# Substitutions in a minibinder against a Kouleothrix response regulator

The target is a response regulator from Kouleothrix sp., possibly a single domain of the protein.

Target sequence: MSMILVVEDDPMNRDMLVRRLIWEGYQVITAINGAQAVELACDQHPDLILMDVGIPVLNGWQATRQLKSHPLAGDIPIIILTAYALSEDRLASLDSGCDDYETKPINFSQLLEKMKRCLALKQSAQRRAKV

Starting binder: PSPLEKPEEALHQMFQSAKEMAKSPLVSEKLKKEFEEIEKEFEEVKNQYFDFMDKYGYKEGSDEGKKILKKMFDVLEKYKDLMDKMIEEKKKQ

In silico complex, binder last:
Amino acid sequence: MSMILVVEDDPMNRDMLVRRLIWEGYQVITAINGAQAVELACDQHPDLILMDVGIPVLNGWQATRQLKSHPLAGDIPIIILTAYALSEDRLASLDSGCDDYETKPINFSQLLEKMKRCLALKQSAQRRAKV
Amino acid sequence: PSPLEKPEEALHQMFQSAKEMAKSPLVSEKLKKEFEEIEKEFEEVKNQYFDFMDKYGYKEGSDEGKKILKKMFDVLEKYKDLMDKMIEEKKKQ
Repeated sequence: MSMILVVEDDPMNRDMLVRRLIWEGYQVITAINGAQAVELACDQHPDLILMDVGIPVLNGWQATRQLKSHPLAGDIPIIILTAYALSEDRLASLDSGCDDYETKPINFSQLLEKMKRCLALKQSAQRRAKV
Repeated sequence: PSPLEKPEEALHQMFQSAKEMAKSPLVSEKLKKEFEEIEKEFEEVKNQYFDFMDKYGYKEGSDEGKKILKKMFDVLEKYKDLMDKMIEEKKKQ
């Protein structure tokens, strides 16, 4: 069972994401800001992170960059959730080092497909590194 | 950004997730009917929200705006409770 870290400061959106992901068969942990996300990623080692850009303290792009450079968490796939569909924000998401992104409103079929792909790529990389 | 933007976003997303979950054969007819009742309530709140915004625009702190917010939160809680029930039914299978 894969464990997902959901980083979302709005309690209503967070409650929705958690319930949908549990329904889909995931274990879910949550953070409400970027600093907490970094802490939990290092302490709990989630298999994937869903990162809302608009979180306080350390925004989602900054948190993604920190996680990707972190010696303990740098291999965790990160999907950014953004309200910003403009090309500038797409470039900022890519510059953060994220593995993929999804624009709001969330298309769950699309998001779930991206999550499965990211998890599968992580598993393949871990098998090759062990061998 | 409007103080109704986050509740409206959450309510729409919750509805879409609950709708997709309710299509599953793992969900009882009782809970599918419960979804249909909440859907009627959601449509009513949505119509009230759009009528208010079309006529007046949102006024922060207005009595009418506060009533709409409360209705949005009430429906959102009903979807949350329904999703919890559907998750529980799936676990028992």

All structures and binding changes described here are computational predictions, not experimental observations.

## Glu9 to Gln and Phe42 to Tyr

Neither Glu9, in the binder's first helix, nor Phe42, in its second, steadily touches the target. Carrying both substitutions, the binder is predicted to bind better than the starting design. The new side chains make no steady contact either, so contacts do not explain the gain. This mutant becomes the template, the best design so far, on which further substitutions are made.

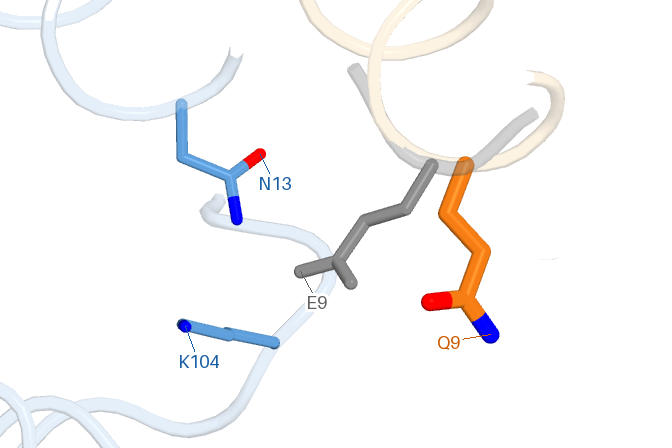
Glu9 to Gln near target Asn13 and Lys104, with the old side chain gray, the new one orange and target residues blue. Throughout, dashed lines are the polar contacts of just the one model drawn; the text goes by what most predictions agree on, which may be fewer bonds.

## Met21 to Ala

Binder Met21, in the first helix, lies against target Arg20 and Trp23. Alanine here is expected to hurt binding badly. It keeps only the Trp23 contact, and binder Ser17 and Asp84 lose their packing against target Met16 and Arg19, respectively. A methyl group is probably too short to span both of methionine's partners. The template is kept.

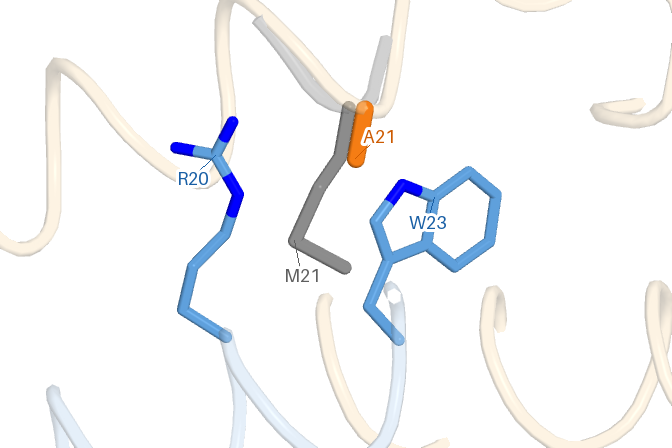
Met21 to Ala, with target Arg20 and Trp23.

## Pro7 to Leu and Met14 to Leu

In the first helix, Pro7 touches target Met12, and Met14 touches target Met16. Together the substitutions make predicted binding weaker, and neither is kept. Both leucines retain these partners, but binder Ser17, Glu20 and Phe73 lose packing against the target. Either branched side chain might shift how the helices sit.

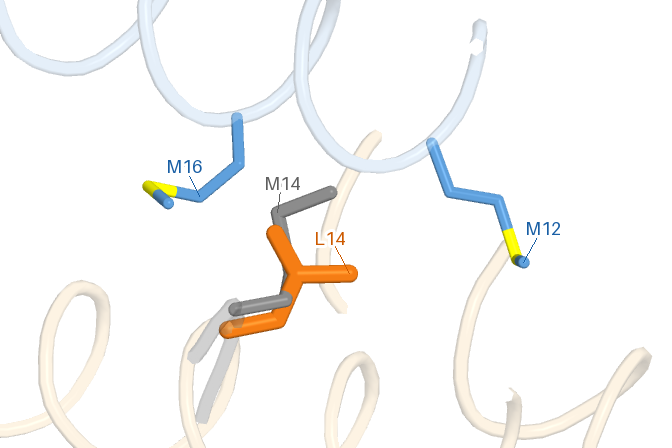
Met14 to Leu, with target Met12 and Met16.

## Lys80 to Tyr and Ile87 to Trp

In the third helix, Lys80 forms a salt bridge with target Asp15 and lies against Arg19, while Ile87 meets target Arg19, Ile22 and Trp23. This mutant is predicted to be a far worse binder than the template and is discarded. It has no reliable bound arrangement. The lost charge pair or crowding by either aromatic ring could be responsible.

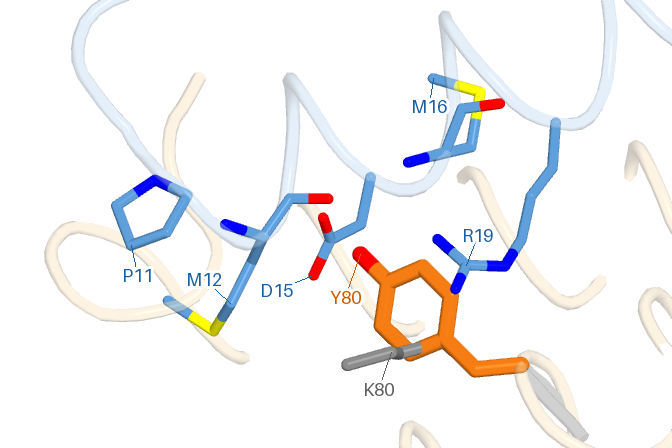
Lys80 to Tyr, overlaid on the template's pose, with target Pro11, Met12, Asp15, Met16 and Arg19.

## Ala10 to Val and Met21 to Gln

Binder Ala10, in the first helix, rests on target Met12, and Met21 spans target Arg20 and Trp23. With both substitutions, modelled binding is severely impaired, so the template stands. The binder cannot be placed with confidence. Valine adds branching, and glutamine puts a polar amide beside an aromatic ring, but their effects cannot be separated.

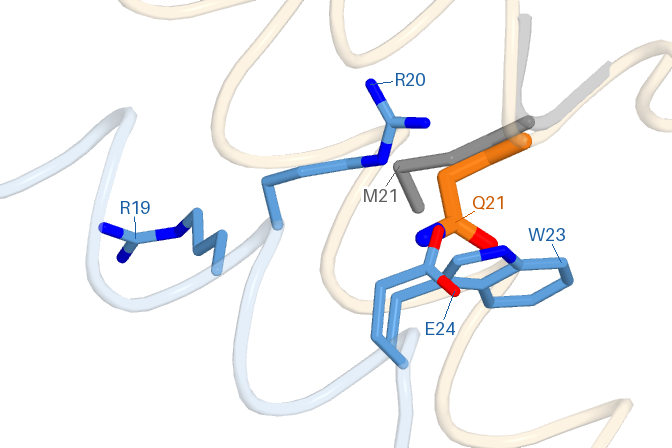
Met21 to Gln, overlaid on the template's pose, with target Arg19, Arg20, Trp23 and Glu24.

## Met14 to Leu and Met86 to Glu

Binder Met14 contacts target Met16, and Met86, in the third helix, contacts target Trp23. The pair appears to hurt predicted binding greatly and is dropped. No dependable complex emerges. Burying a carboxylate against tryptophan would be costly, although Leu14 may contribute too.

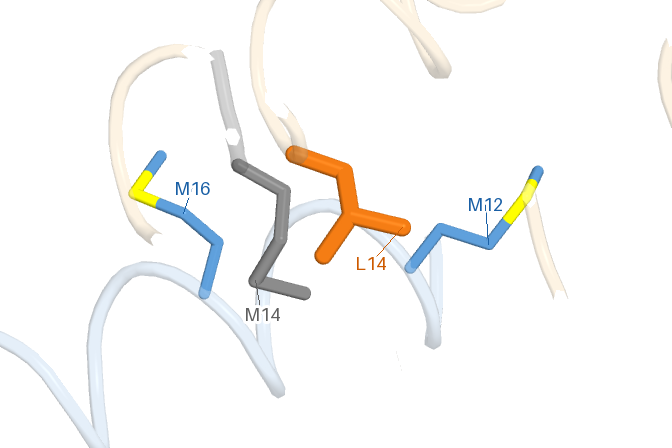
Met14 to Leu, overlaid on the template's pose, with target Met12 and Met16.

## Asp84 to Gly and Lys90 to Arg

In the third helix, Asp84 forms a salt bridge with target Arg19, while Lys90 lies along target Trp23 and hydrogen-bonds to its backbone. These substitutions make computed binding much weaker and are set aside. The binding geometry becomes uncertain. Glycine removes the charge and tends to destabilize helices, while arginine's broader tip may fit less well than lysine's.

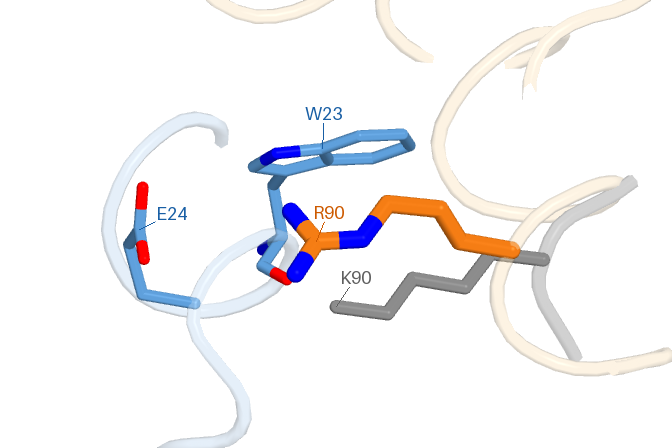
Lys90 to Arg, overlaid on the template's pose, with target Trp23 and Glu24.

## Met14 to Leu and Ser17 to Lys

Binder Met14 and Ser17, a helical turn apart, both touch target Met16. Against this target, the mutant is expected to bind far worse than the template, which is retained. Its position on the target is unresolved. Lysine may be too long, or be repelled by target Arg20. Leu14 has now appeared in three weaker mutants, but never alone.

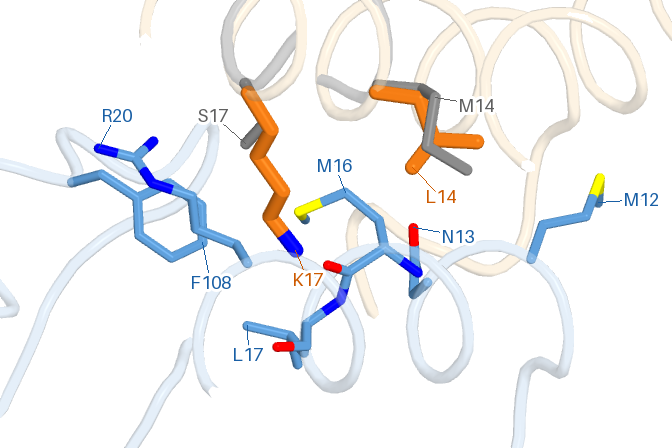
Ser17 to Lys and Met14 to Leu, overlaid on the template's pose, with target Met12, Asn13, Met16, Leu17, Arg20 and Phe108.

## Ala10 to Lys

Binder Ala10 presents only a methyl group to target Met12. Carrying lysine instead, the binder is impaired in predicted binding, and the template stays. Yet Lys10 keeps that contact and adds a salt bridge to target Asp10. Binder Pro3 also reaches target Tyr84, and binder Glu5 engages target Asn13 and Lys104. These gains leave the decline unexplained: extra contacts need not mean a better design.

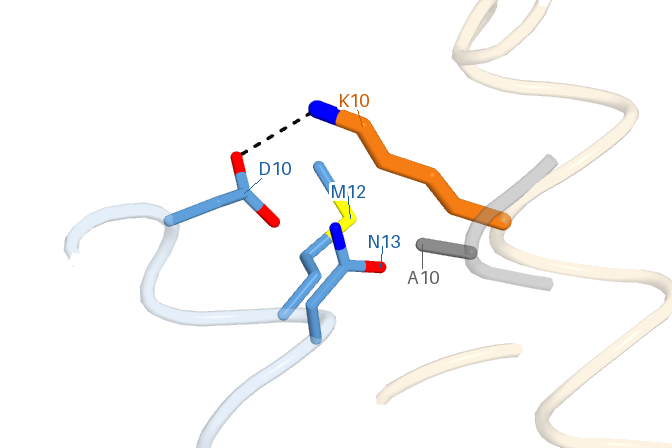
Ala10 to Lys, with target Asp10, Met12 and Asn13.

## Pro7 to Ser and Glu20 to Arg

Binder Pro7 lies on target Met12, and Glu20, also in the first helix, forms a salt bridge with target Arg20. The combination is modelled as very harmful to binding and is not adopted. Serine only grazes Met12, and the new arginine faces a like charge. Binder Ser17 and Met21 also lose packing. Repulsion is a plausible cause, though poorer coverage of Met12 may matter as well.

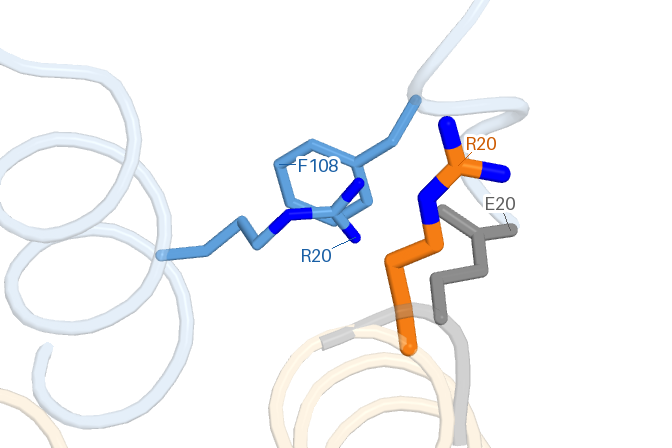
Glu20 to Arg, with target Arg20 and Phe108.

## Pro7 to Val and Ser17 to Thr

Binder Pro7 touches target Met12, and Ser17 touches target Met16. The two substitutions make predicted binding stronger, and both enter the template. Valine preserves the Met12 contact, while threonine reaches both Met16 and Arg20 of the target. Threonine's extra methyl group may fill a small gap, but the gain can be credited only to the pair.

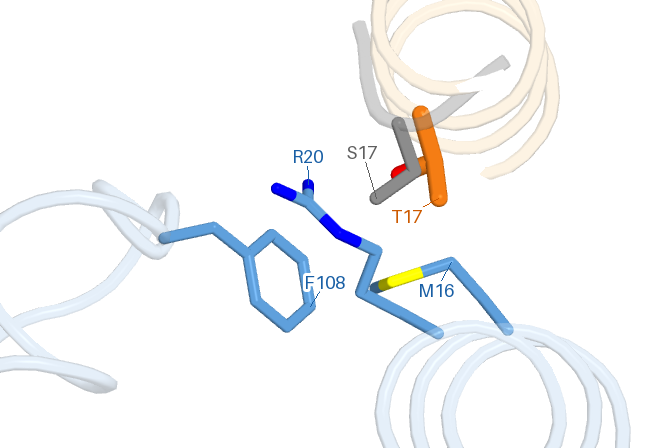
Ser17 to Thr, with target Met16, Arg20 and Phe108.

## Ala10 to Gly and Asp84 to Asn

Binder Ala10 contacts target Met12, and Asp84 pairs with target Arg19. This mutant is computed to be a much poorer binder than the template and goes no further. No trustworthy placement is found. Glycine removes a packing surface and may loosen the helix, while asparagine keeps aspartate's size without its charge. Either loss could matter.

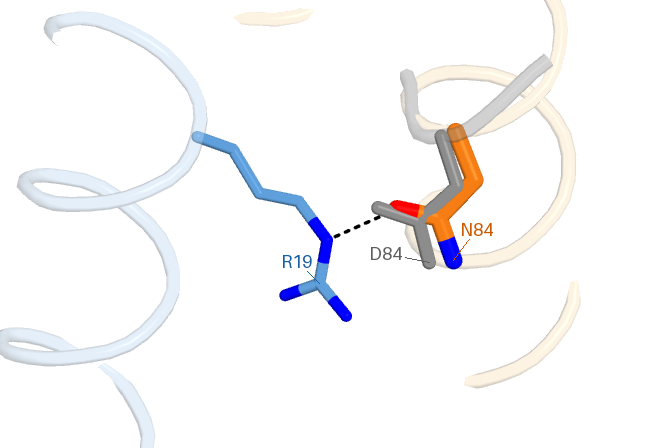
Asp84 to Asn, with target Arg19.

## Leu76 to His

Binder Leu76, in the third helix, rests against target Met12. With histidine here, the binder is improved in predicted binding and becomes the template. The ring keeps the Met12 contact while also touching and hydrogen-bonding to target Asp15. It probably suits this border between nonpolar and acidic surface, even though binder Glu77 now sits near the like charge of Asp15.

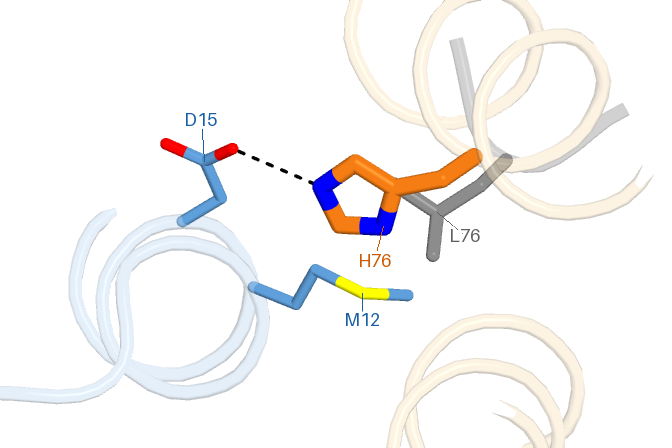
Leu76 to His, with target Met12 and Asp15.

## Ile87 to Asn

Binder Ile87 nestles among target Arg19, Ile22 and Trp23. Asparagine is expected to hurt binding severely, so isoleucine stays. The mutant has no well-defined docking position. A small polar amide is probably a poor substitute for hydrocarbon in this largely nonpolar patch.

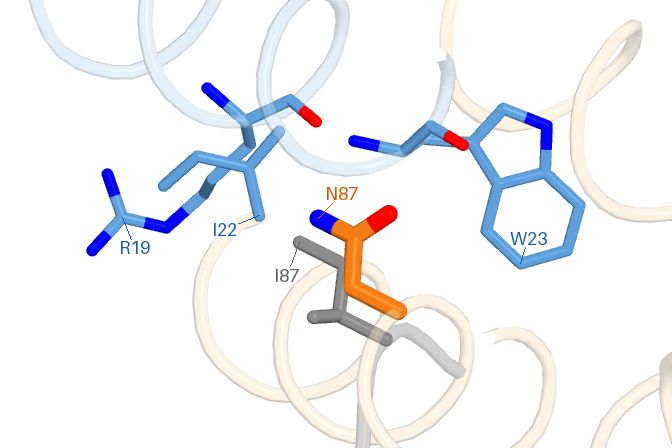
Ile87 to Asn, overlaid on the template's pose, with target Arg19, Ile22 and Trp23.

## Leu26 to Phe and Phe73 to Tyr

Leu26, in a binder loop, just brushes target Trp23, and Phe73, in the third helix, contacts target Met12. The substitutions leave predicted binding about the same and are not carried forward. Phe26 remains marginal, and Tyr73 still meets Met12, presumably because the aromatic ring is preserved.

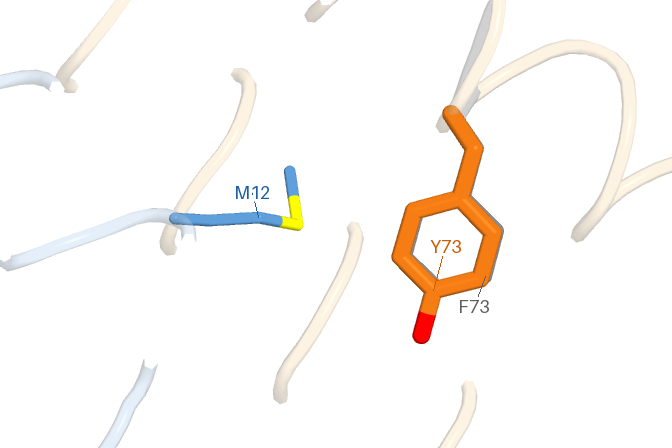
Phe73 to Tyr, with target Met12.

## Leu26 to Pro and Met83 to Leu

Binder Leu26 lies at the edge of target Trp23, and Met83, in the third helix, lies against target Arg19. This mutant is modelled as about as good a binder as the template, which remains in place. Pro26 is still peripheral, Leu83 keeps the Arg19 contact, and binder Met14 now also touches target Asp15. Either nonpolar side chain at position 83 apparently serves to cover the arginine.

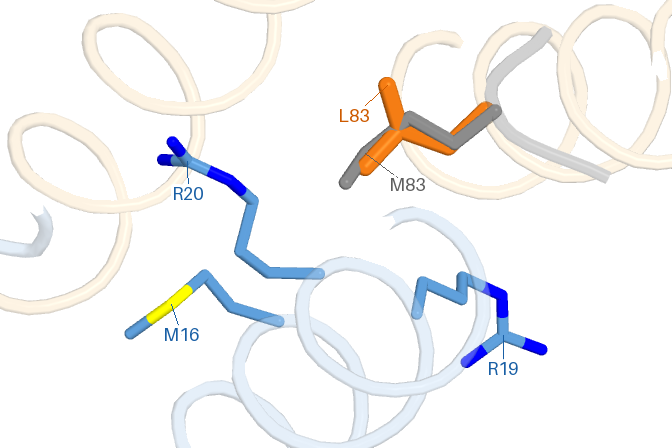
Met83 to Leu, with target Met16, Arg19 and Arg20.

## Met21 to Arg

Binder Met21 bridges target Arg20 and Trp23. Carrying arginine, the binder is greatly impaired in computed binding, so the template is unchanged. No convincing complex is predicted. Arginine has the reach but brings positive charge close to target Arg19 and Arg20. Together with the alanine and glutamine mutants, this suggests a need for both length and nonpolar character.

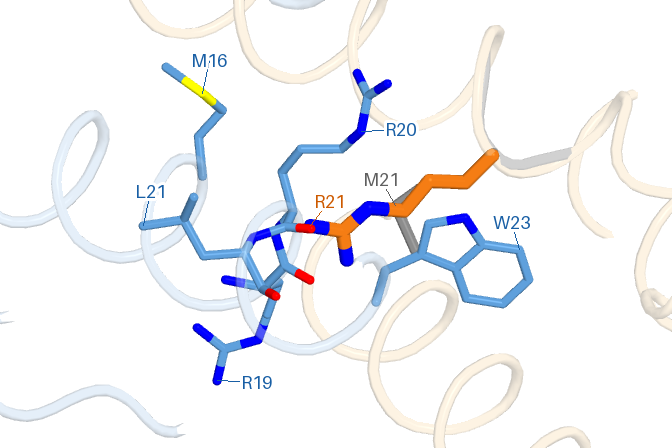
Met21 to Arg, overlaid on the template's pose, with target Met16, Arg19, Arg20, Leu21 and Trp23.

## Val27 to Ala and His76 to Asn

Val27, in the binder loop, touches target Trp23, while His76 contacts target Met12 and hydrogen-bonds to Asp15. The pair looks roughly neutral for predicted binding and is not kept. Ala27 scarcely reaches Trp23, and Asn76 retains only Met12. Binder Leu26 closes onto Trp23 and Met14 gains target Asp15, perhaps in compensation. The hydrogen bond from position 76 thus seems dispensable here, and may not fully explain histidine's earlier benefit.

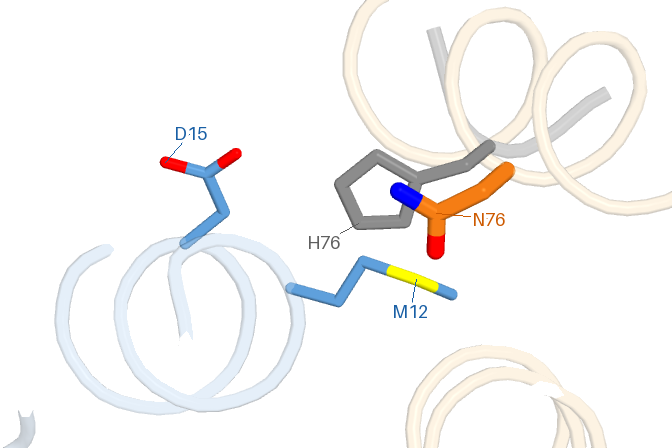
His76 to Asn, with target Met12 and Asp15.

## What the target wants from a binder

The best design carries Pro7 to Val, Glu9 to Gln, Ser17 to Thr, Phe42 to Tyr and Leu76 to His. It is predicted to bind far better than the starting design, with a confidently modelled interface.

Final binder: PSPLEKVEQALHQMFQTAKEMAKSPLVSEKLKKEFEEIEKEYEEVKNQYFDFMDKYGYKEGSDEGKKILKKMFDVHEKYKDLMDKMIEEKKKQ

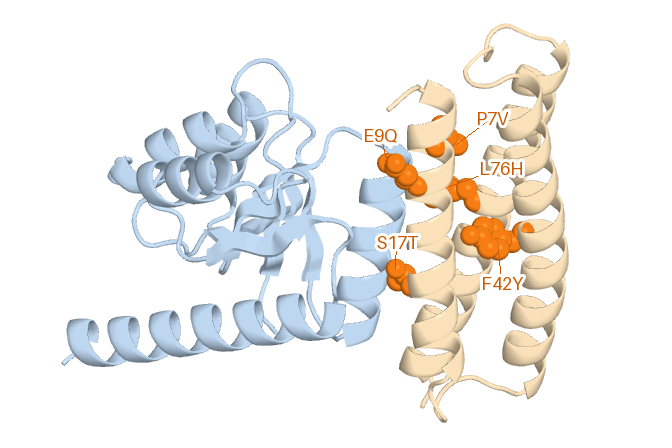
The final complex, with the target pale blue, the binder pale orange and side chains that differ from the start as orange spheres.

The predictions favor a binder whose first and third helices cover the target's helical face from Met12 to Trp23. The clearest needs lie around target Trp23: a long nonpolar side chain at binder position 21 and a hydrophobic one at 87, as methionine and isoleucine provide. Binder Ser24, Val27, Met86 and Lys90 complete this patch, with Lys90 also bonding to the target backbone.

Target Met12 is covered by binder Val7, a small Ala10, an aromatic ring at 73 and His76, which is favored over leucine. Target Met16 meets binder Met14, Thr17 and Gln13, the last untested but hydrogen-bonded to the backbone of target Ile106. Acidic side chains at binder positions 20 and 84 pair with target Arg20 and Arg19 and appear worth keeping, as does binder Lys80 beside target Asp15, although all three were changed only in double mutants. Binder positions 26, 73 and 83 tolerate the replacements tried.

The predictions argue against shortening or charging binder Met21, making Ile87 polar, or placing lysine at position 10. Less certainly, they disfavor leucine at 14, positive charge at 17 or 20, glutamate at 86, bulky aromatics at 80 and 87, and glycine within the contacting helices.